Researcher: Which surface of the target does this binder cover?

Modeller: A mostly helical face of a glutathione S-transferase C-terminal domain-containing protein from Pseudomonadota, along with an adjoining loop. The 70-residue minibinder lays two helices across it. Every structure and binding effect here comes from computation, not experiment.

Researcher: The target sequence is: MAYMVAFEIHPLNNLRVLNRLGTQFDADDDAVAQWFVHWVTATFDPLEAMLAGSRETGQFCHGDAPTLADICLYSQIWNNQRFSIPIETWPTIARIFSDLDGLPGFRNAAPPNQPDAE

The starting binder is: MTEKERKLQFAREAIAEFLENLAEIARIIDELRADGDADPAILRYEEQAFGVVQEQLAIMRRFRRRVEAQ

The two are predicted to dock like this:
């Protein structure tokens, strides 16, 4: 279980590294925007197919209790807001996000609700 | 550190991490293939994830080469 959760997030986790590459070290702003859309789509499309088709998917990514995969997914969806990427492209992901957002632990940890969110 | 040195350090660290990701995903794929009851949707995802991380690695290697040529 823990291995599956951790490895399922590698492409998602790596978006943070690629974002830093684009914003801090590669200064073409239009290319950076296309870059983020490309990589978010490349990681979310396979993830949506798995979540929609797997018998392990429940209310959340793996069953009916949140796991590390849900934490990473929730955080990445907030980052996607900077790119104006519509979540409706991925209906299973959108439903899981909605269920996670209904949990106080996730909602209170969301970037806009953090104590240092200025 | 110079800007070039910072870029090279960033690239080296990312490349090492992505190579570890690929090794871990490859192990998971081998385990899933050996498991007669493995969820096919999970196996297909892991195979796709391997390809995505390979492409991410290639991007970082091209970046490193570009910085080295400066």
């Amino acid at each position: 279980m823990a291995y599956m959760v951790a490895f399922e997030i590698h492409p998602l986790n790596n978006l943070r590294v690629l974002n830093r590459l684009g914003t801090q070290f590669d200064a073409d702003d239009d290319a950076v925007a296309q870059w983020f859309v490309h990589w978010v789509t490349a990681t979310f499309d396979p993830l949506e197919a798995m979540l929609a088709g797997s018998r392990e998917t429940g209310q959340f990514c793996h069953g009916d209790a949140p796991t590390l995969a849900d934490i990473c997914l929730y955080s990445q969806i907030w980052n996607n807001q900077r790119f104006s990427i519509p979540i409706e492209t991925w209906p299973t992901i959108a439903r899981i996000f909605s269920d996670l957002d209904g949990l106080p632990g996730f909602r209170n940890a969301a970037p806009p609700n953090q104590p240092d969110a200025e | 550190m110079t800007e070039k040195e910072r870029k090279l350090q960033f690239a080296r660290e990312a490349i090492a991490e992505f190579l570890e990701n690929l090794a871990e995903i490859a192990r998971i794929i081998d385990e899933l293939r050996a498991d007669g009851d493995a969820d096919p949707a999970i196996l297909r995802y892991e195979e796709q994830a391997f390809g995505v991380v390979q492409e991410q690695l290639a991007i970082m290697r091209r970046f490193r080469r570009r910085v080295e040529a400066q």

Is E24→W + A38→D + I42→N something I'd regret ordering?

Modeller: Probably; predicted binding gets worse. In binder helix 1, W24 still lies against target F7 but loses the hydrogen bond to target H10. In helix 2, N42 gives up isoleucine's packing against target M4, M50 and E56. D38, in the connecting loop, only grazes target R55, as alanine does. Lost hydrophobic packing may contribute, but no substitution is isolated.

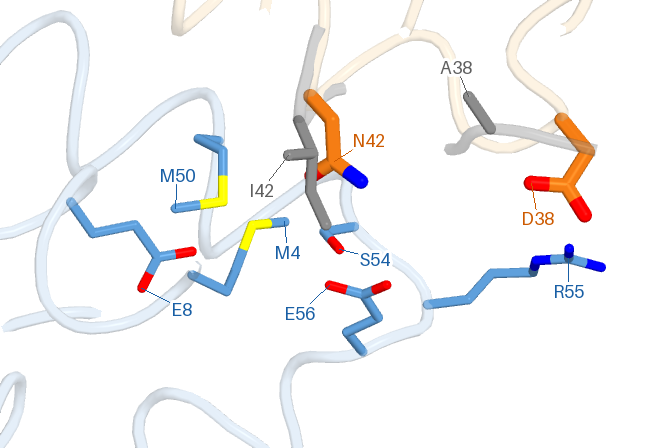
I42→N and A38→D, with old side chains gray, new ones orange, and target residues including M4, M50, R55 and E56 blue. In every panel, a dashed line is a polar contact in that particular model; the description keeps to bonds found in a majority of the models.

Researcher: Is the effect of K7→N + I28→Y + Y45→M on affinity positive, negative, or null?

Modeller: Strongly negative in the prediction, with no reliable bound arrangement. Originally, binder K7 rests on target F25, I28 on target F7, and Y45 on target E8, P46, L47 and M50. Methionine may cover that last patch less well than a broad ring.

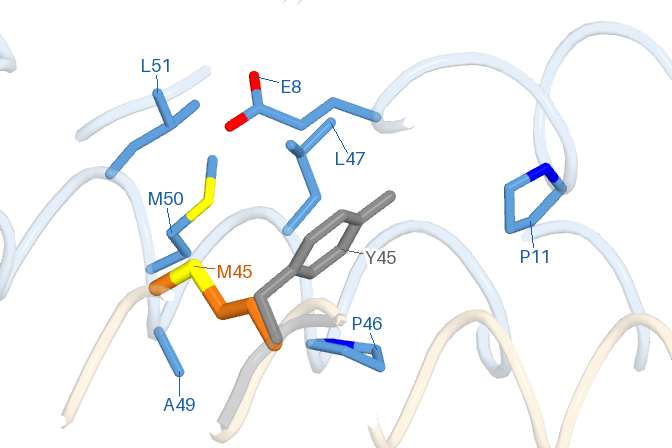
Y45→M, laid onto the earlier design's pose, near target E8, P46, L47 and M50.

Researcher: Can you tell me whether D39→M damages the interface?

Modeller: Yes, binding is expected to suffer badly, and the binder's placement becomes uncertain. In the binder loop, D39 hydrogen-bonds to target S54 and the backbone of target R55. Methionine is a poor replacement for a carboxylate in such bonds, so I infer that the loop loses an anchor.

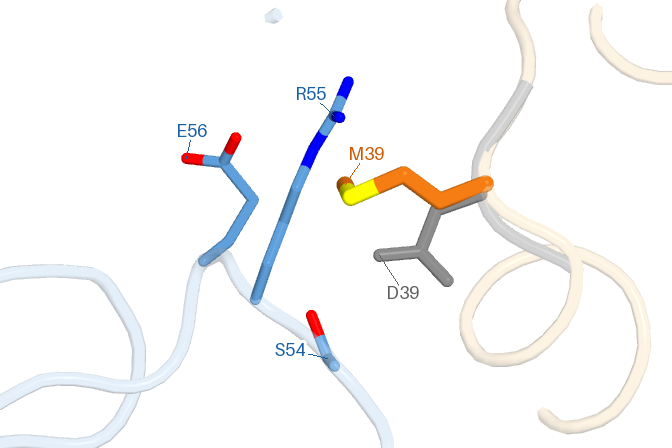
D39→M beside target S54, R55 and E56.

Researcher: Would I regret ordering N21→H + A38→W + Q56→V?

Modeller: Probably; modelled binding is far worse, without a dependable complex. Binder N21 originally hydrogen-bonds to target H10 and N14, and Q56 to target N14 and the P11 backbone, while A38 is peripheral. Valine's side chain cannot make those bonds, though the other substitutions may also matter.

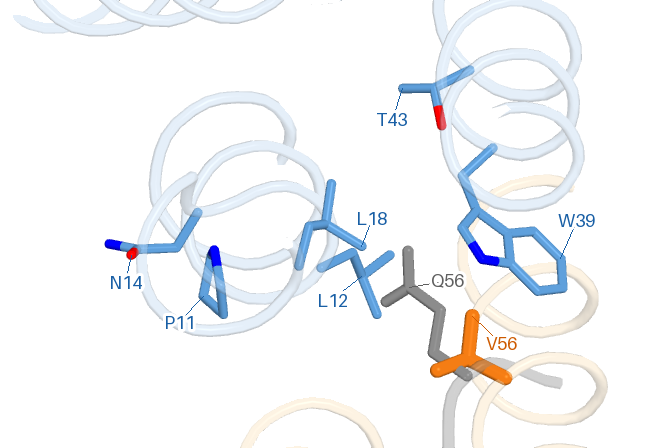
Q56→V among target P11, N14, L18 and W39.

Researcher: Which way does Q48→I + E55→V + Q56→L move affinity?

Modeller: Sharply down, as computed, and the new contacts can't be trusted. Along binder helix 2, Q48 originally meets target P46, while E55 and Q56 meet target W39. Those partners look suited to hydrophobic side chains, but leucine also forfeits Q56's hydrogen bonds, which may cost more.

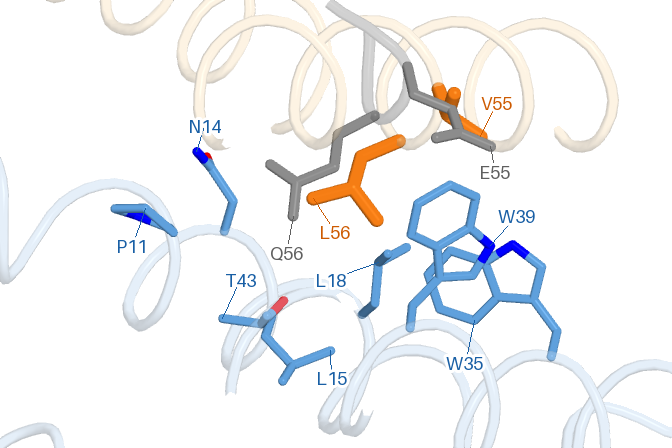
Q56→L and E55→V near target P11, N14, L18 and W39.

Researcher: Does F18→L + I42→L + Q48→Y harm the interface?

Modeller: Yes, predicted binding suffers greatly, and no convincing complex emerges. In the starting binder, F18 covers target N14 and V17, I42 sits against target M50, and Q48 against target P46. All change shape, so a poorer fit is plausible, but I can't locate it.

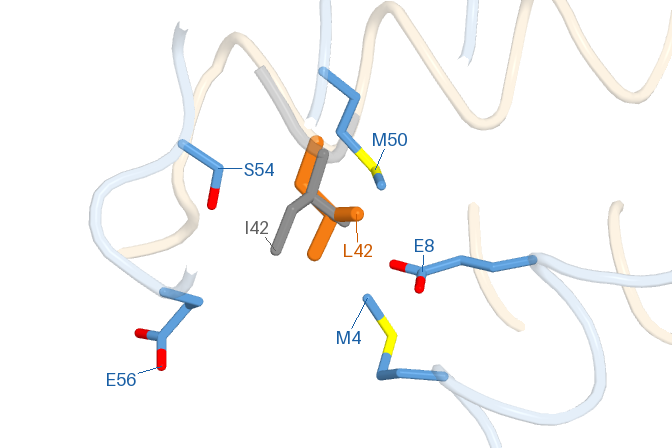
I42→L, superimposed on the earlier design's pose, near target M4, M50 and E56.

Researcher: Binding-wise, would I be sorry to order L32→H + D39→N + I59→L?

Modeller: Probably; the prediction is much worse, with the docking unresolved. Binder L32 and I59 originally contact target M4 and W39, respectively. Asparagine keeps D39's size but removes its charge, perhaps weakening its bonds to the target loop. That can't be separated from the packing changes.

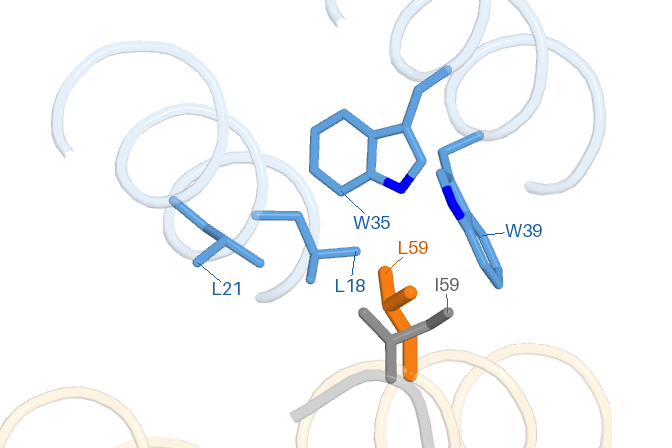
I59→L among target L18, L21, W35 and W39.

Researcher: Is Y45→K positive, negative, or null for affinity?

Modeller: Predicted to be very negative, leaving no trustworthy placement. Binder Y45 spreads over target P46, L47 and M50 and hydrogen-bonds to the target E8 backbone. A flexible, charged lysine presumably suits that nonpolar patch poorly, and here the substitution stands alone.

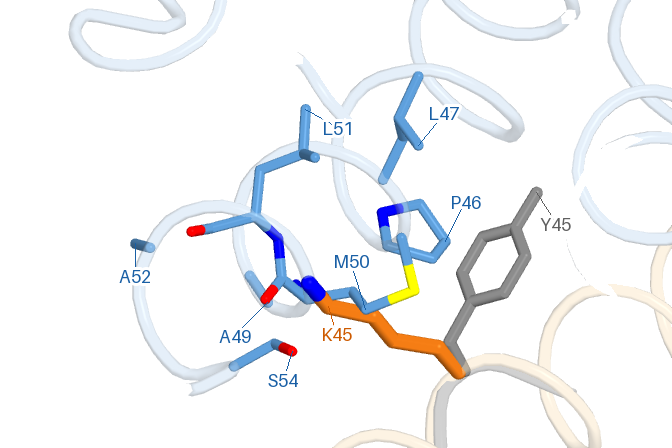
Y45→K, laid onto the earlier design's pose, near target P46, L47 and M50.

Researcher: Could you say whether E24→N + D39→E + A41→T damages the interface?

Modeller: Yes, computed binding declines. Binder E39 keeps aspartate's hydrogen bonds and adds a salt bridge to target R55, but approaches the like charge of target E56. Binder N24 loses packing on target F7 and the bond to target H10, T41 loses target S54, and neighbouring I42 comes off target M50 and E56. These costs may outweigh the salt bridge.

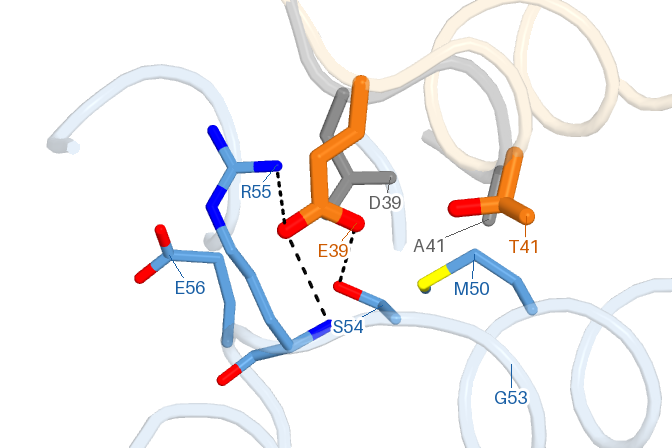
D39→E and A41→T beside target G53, S54, R55 and E56.

Researcher: Is F10→R + N21→L + Q56→V an order I'd regret?

Modeller: Probably; expected binding falls steeply, and the bound geometry is unclear. Binder F10 originally nestles among target V17, R20, L21 and F25, where arginine might be repelled by R20. The other substitutions remove side chains that hydrogen-bond to target N14. Either could hurt.

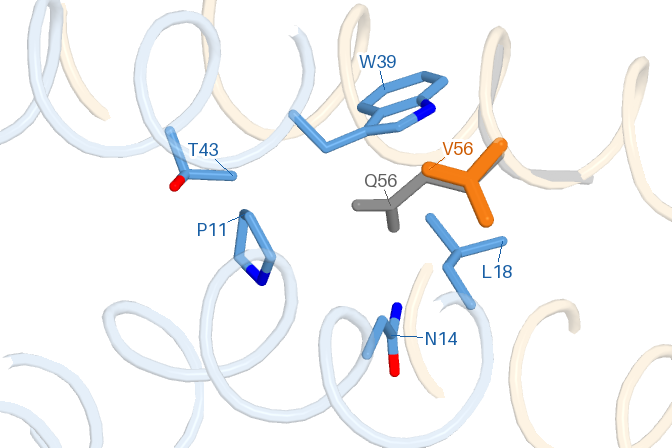
Q56→V, superimposed on the earlier design's pose, near target P11, N14 and W39.

Researcher: What is the effect of F10→Y + N21→K + I59→A on affinity?

Modeller: Positive, in the prediction, so this replaces the start as the best design so far. Binder Y10 keeps the ring against target V17, R20 and L21, loses F25, and adds a hydrogen bond to the V17 backbone. Binder K21 loses asparagine's hydrogen bonds, and A59 hardly reaches target W39. The new bond may help, but with these losses the contacts don't fully explain the gain.

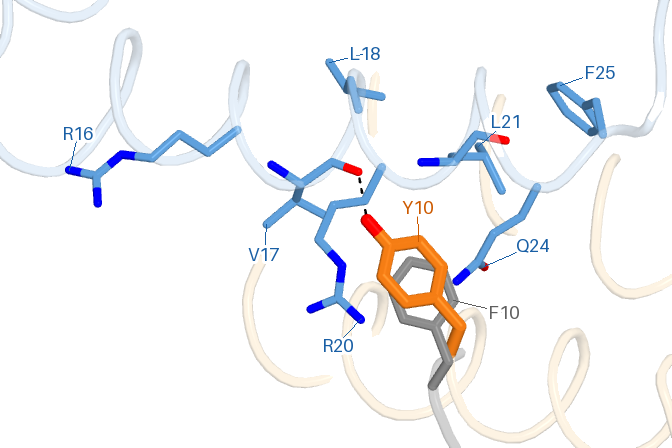
F10→Y among target V17, R20, L21 and F25.

Researcher: On that design, does I25→Y damage the interface?

Modeller: Yes, modelled binding suffers severely. In binder helix 1, tyrosine retains isoleucine's contact with target H10 and extends to target P11, while binder I28 gains packing against target F7. The contacts don't account for the drop; the larger ring may be awkward to accommodate.

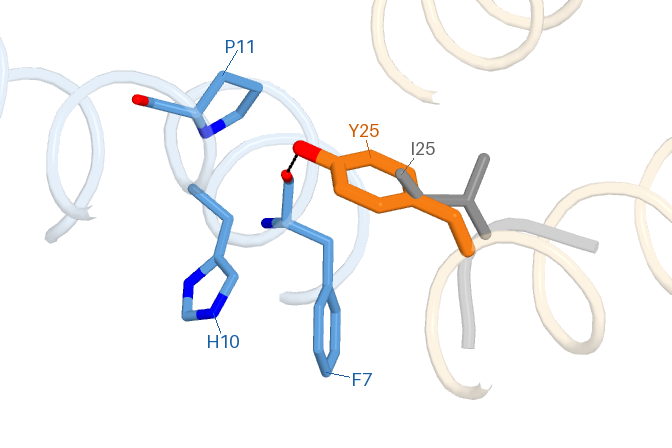
I25→Y beside target F7, H10 and P11.

Researcher: Would I regret E3→N + E17→Q + D39→M?

Modeller: Probably; predicted binding is far weaker, with no settled arrangement. Binder E3 only skims target Q24, and E17 target N14 and V17. Losing D39's hydrogen bonds is the likeliest cause, since D39→M alone does similar harm to the starting design.

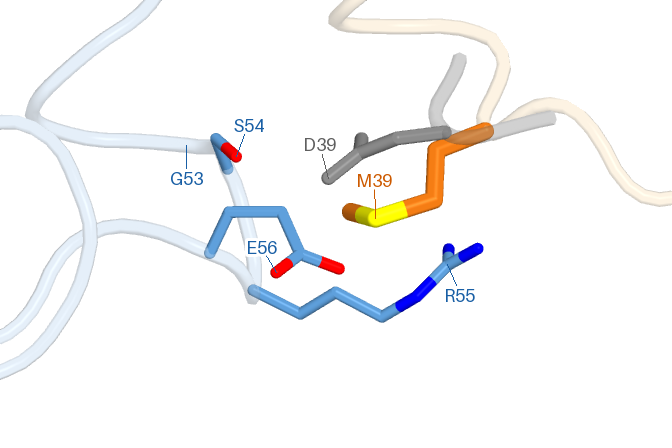
D39→M, laid onto the earlier design's pose, beside target S54, R55 and E56.

Researcher: Is K7→F + D35→N + I42→M positive, negative, or null?

Modeller: Strongly negative for computed affinity, and the binder can't be placed reliably. Beforehand, binder K7 and D35 merely brush the target, while I42 rests against target Y3 and M50. Flexible methionine might fit there less well than branched isoleucine, though that isn't isolated.

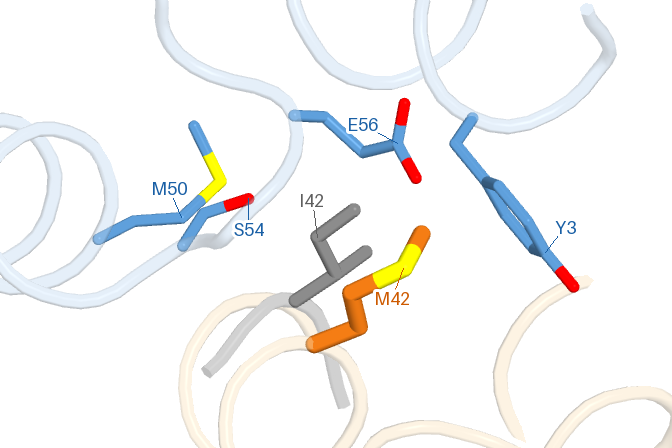
I42→M, superimposed on the earlier design's pose, near target Y3 and M50.

Researcher: Can you tell whether E46→Q harms the interface?

Modeller: It is predicted to benefit binding, and joins the best design so far. In binder helix 2, E46 lightly touches target A6 and H10, and Q46 just reaches target F7, so direct contacts explain little. E46 lies near target E8 in the starting complex, suggesting that removing its charge may ease repulsion.

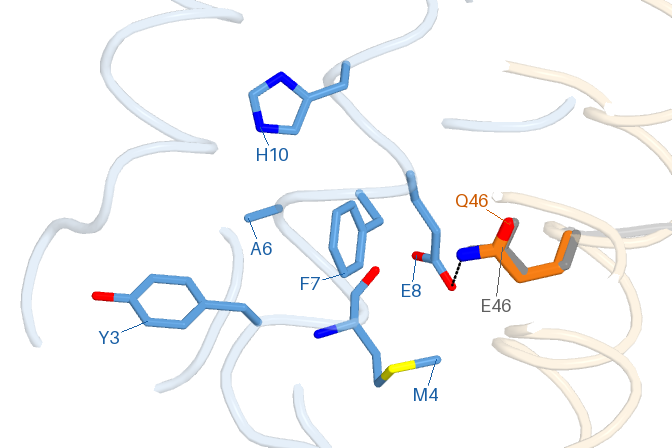
E46→Q near target A6, F7, E8 and H10.

Researcher: Would I be sorry to add F18→H + L32→I + D39→N?

Modeller: Probably; expected binding gets much worse, without a credible complex to inspect. Binder F18 lies across target N14, V17 and L18, where the more polar histidine may fit poorly. Binder L32 has no consistent partner here, and D39 again loses its charge. The blame can't be divided.

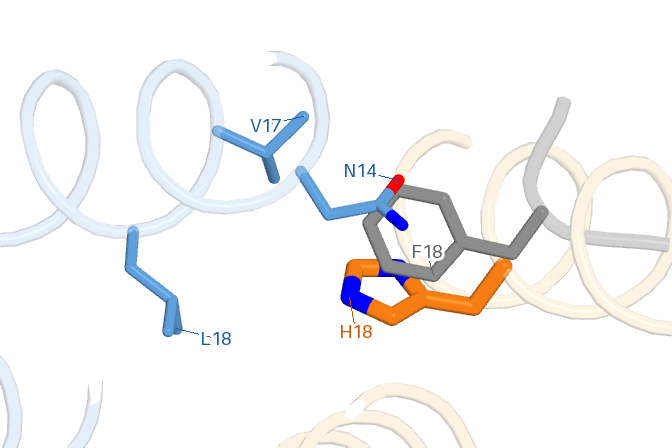
F18→H beside target N14, V17 and L18.

Researcher: Which way does A38→D + D39→H + Q46→N shift affinity?

Modeller: Down, as modelled. Binder D38 gains a salt bridge and a backbone hydrogen bond to target R55, but D37 loses its own bond there. Binder H39 trades aspartate's hydrogen bonds for packing against target E56, and N46 has no persistent contact. The new attraction apparently doesn't compensate.

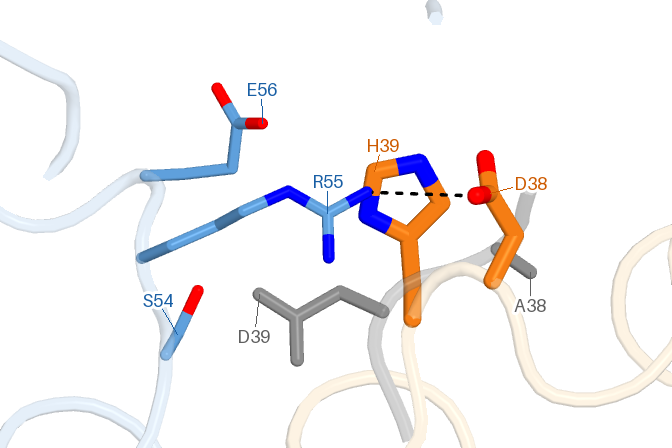
D39→H and A38→D beside target S54, R55 and E56.

Researcher: Does Y10→F + K21→Q + R44→T damage the interface?

Modeller: No, predicted binding improves, and all three substitutions are kept. Binder Q21 packs against target H10 and hydrogen-bonds to target N14, which lysine only grazes. Hydrogen bonds also return from binder E24 to target H10 and from binder Q56 to the target P11 backbone. Binder F10 keeps target V17 and R20 but loses L21, F25 and tyrosine's hydrogen bond. Neither R44 nor T44 steadily contacts the target. The restored polar network is a plausible cause, though unproven.

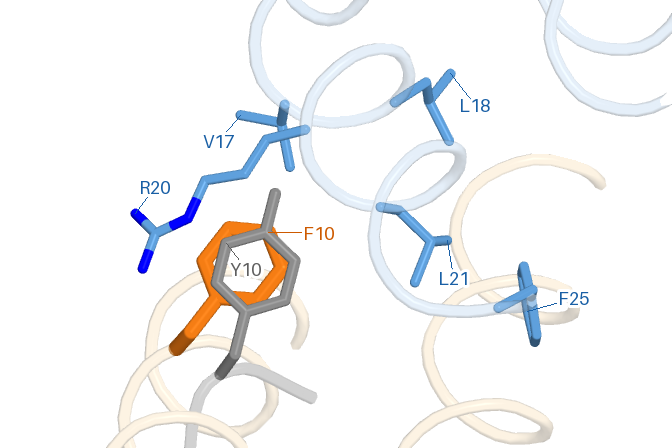
Y10→F among target V17, R20, L21 and F25.

Researcher: Which design is best overall?

Modeller: That one, with a confident modelled interface and far better predicted binding than the start. Position 10 is phenylalanine again, so the net change is N21→Q + R44→T + E46→Q + I59→A.

Its sequence is: MTEKERKLQFAREAIAEFLEQLAEIARIIDELRADGDADPAILTYQEQAFGVVQEQLAAMRRFRRRVEAQ

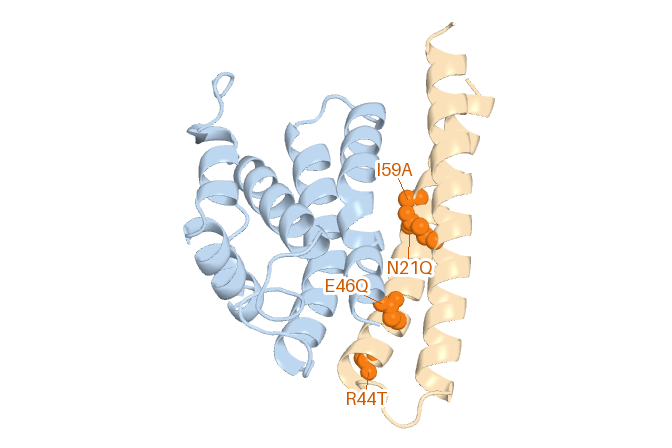
The whole final complex, with the target pale blue, the binder pale orange, and side chains that differ from the start as orange spheres.

Researcher: So what does this target want from a binder?

Modeller: The clearest lessons come from single substitutions. The predictions favor aspartate at binder 39 to hydrogen-bond with target S54 and R55, tyrosine at 45 over target P46, L47 and M50, compact isoleucine at 25 against target H10, and neutral glutamine over glutamate at 46.

With less certainty, because the substitutions come in groups, they favor aromatic rings at binder 10 and 18 around target V17, isoleucine at 42 on target M50, glutamate at 24 for target H10, and glutamines at 21 and 56 to hydrogen-bond with target N14. Alanine is tolerated at binder 59.

They argue against lysine at binder 45, a bulky ring at 25, hydrophobic replacements at 56, and giving up D39, even in a variant that gains a salt bridge to target R55.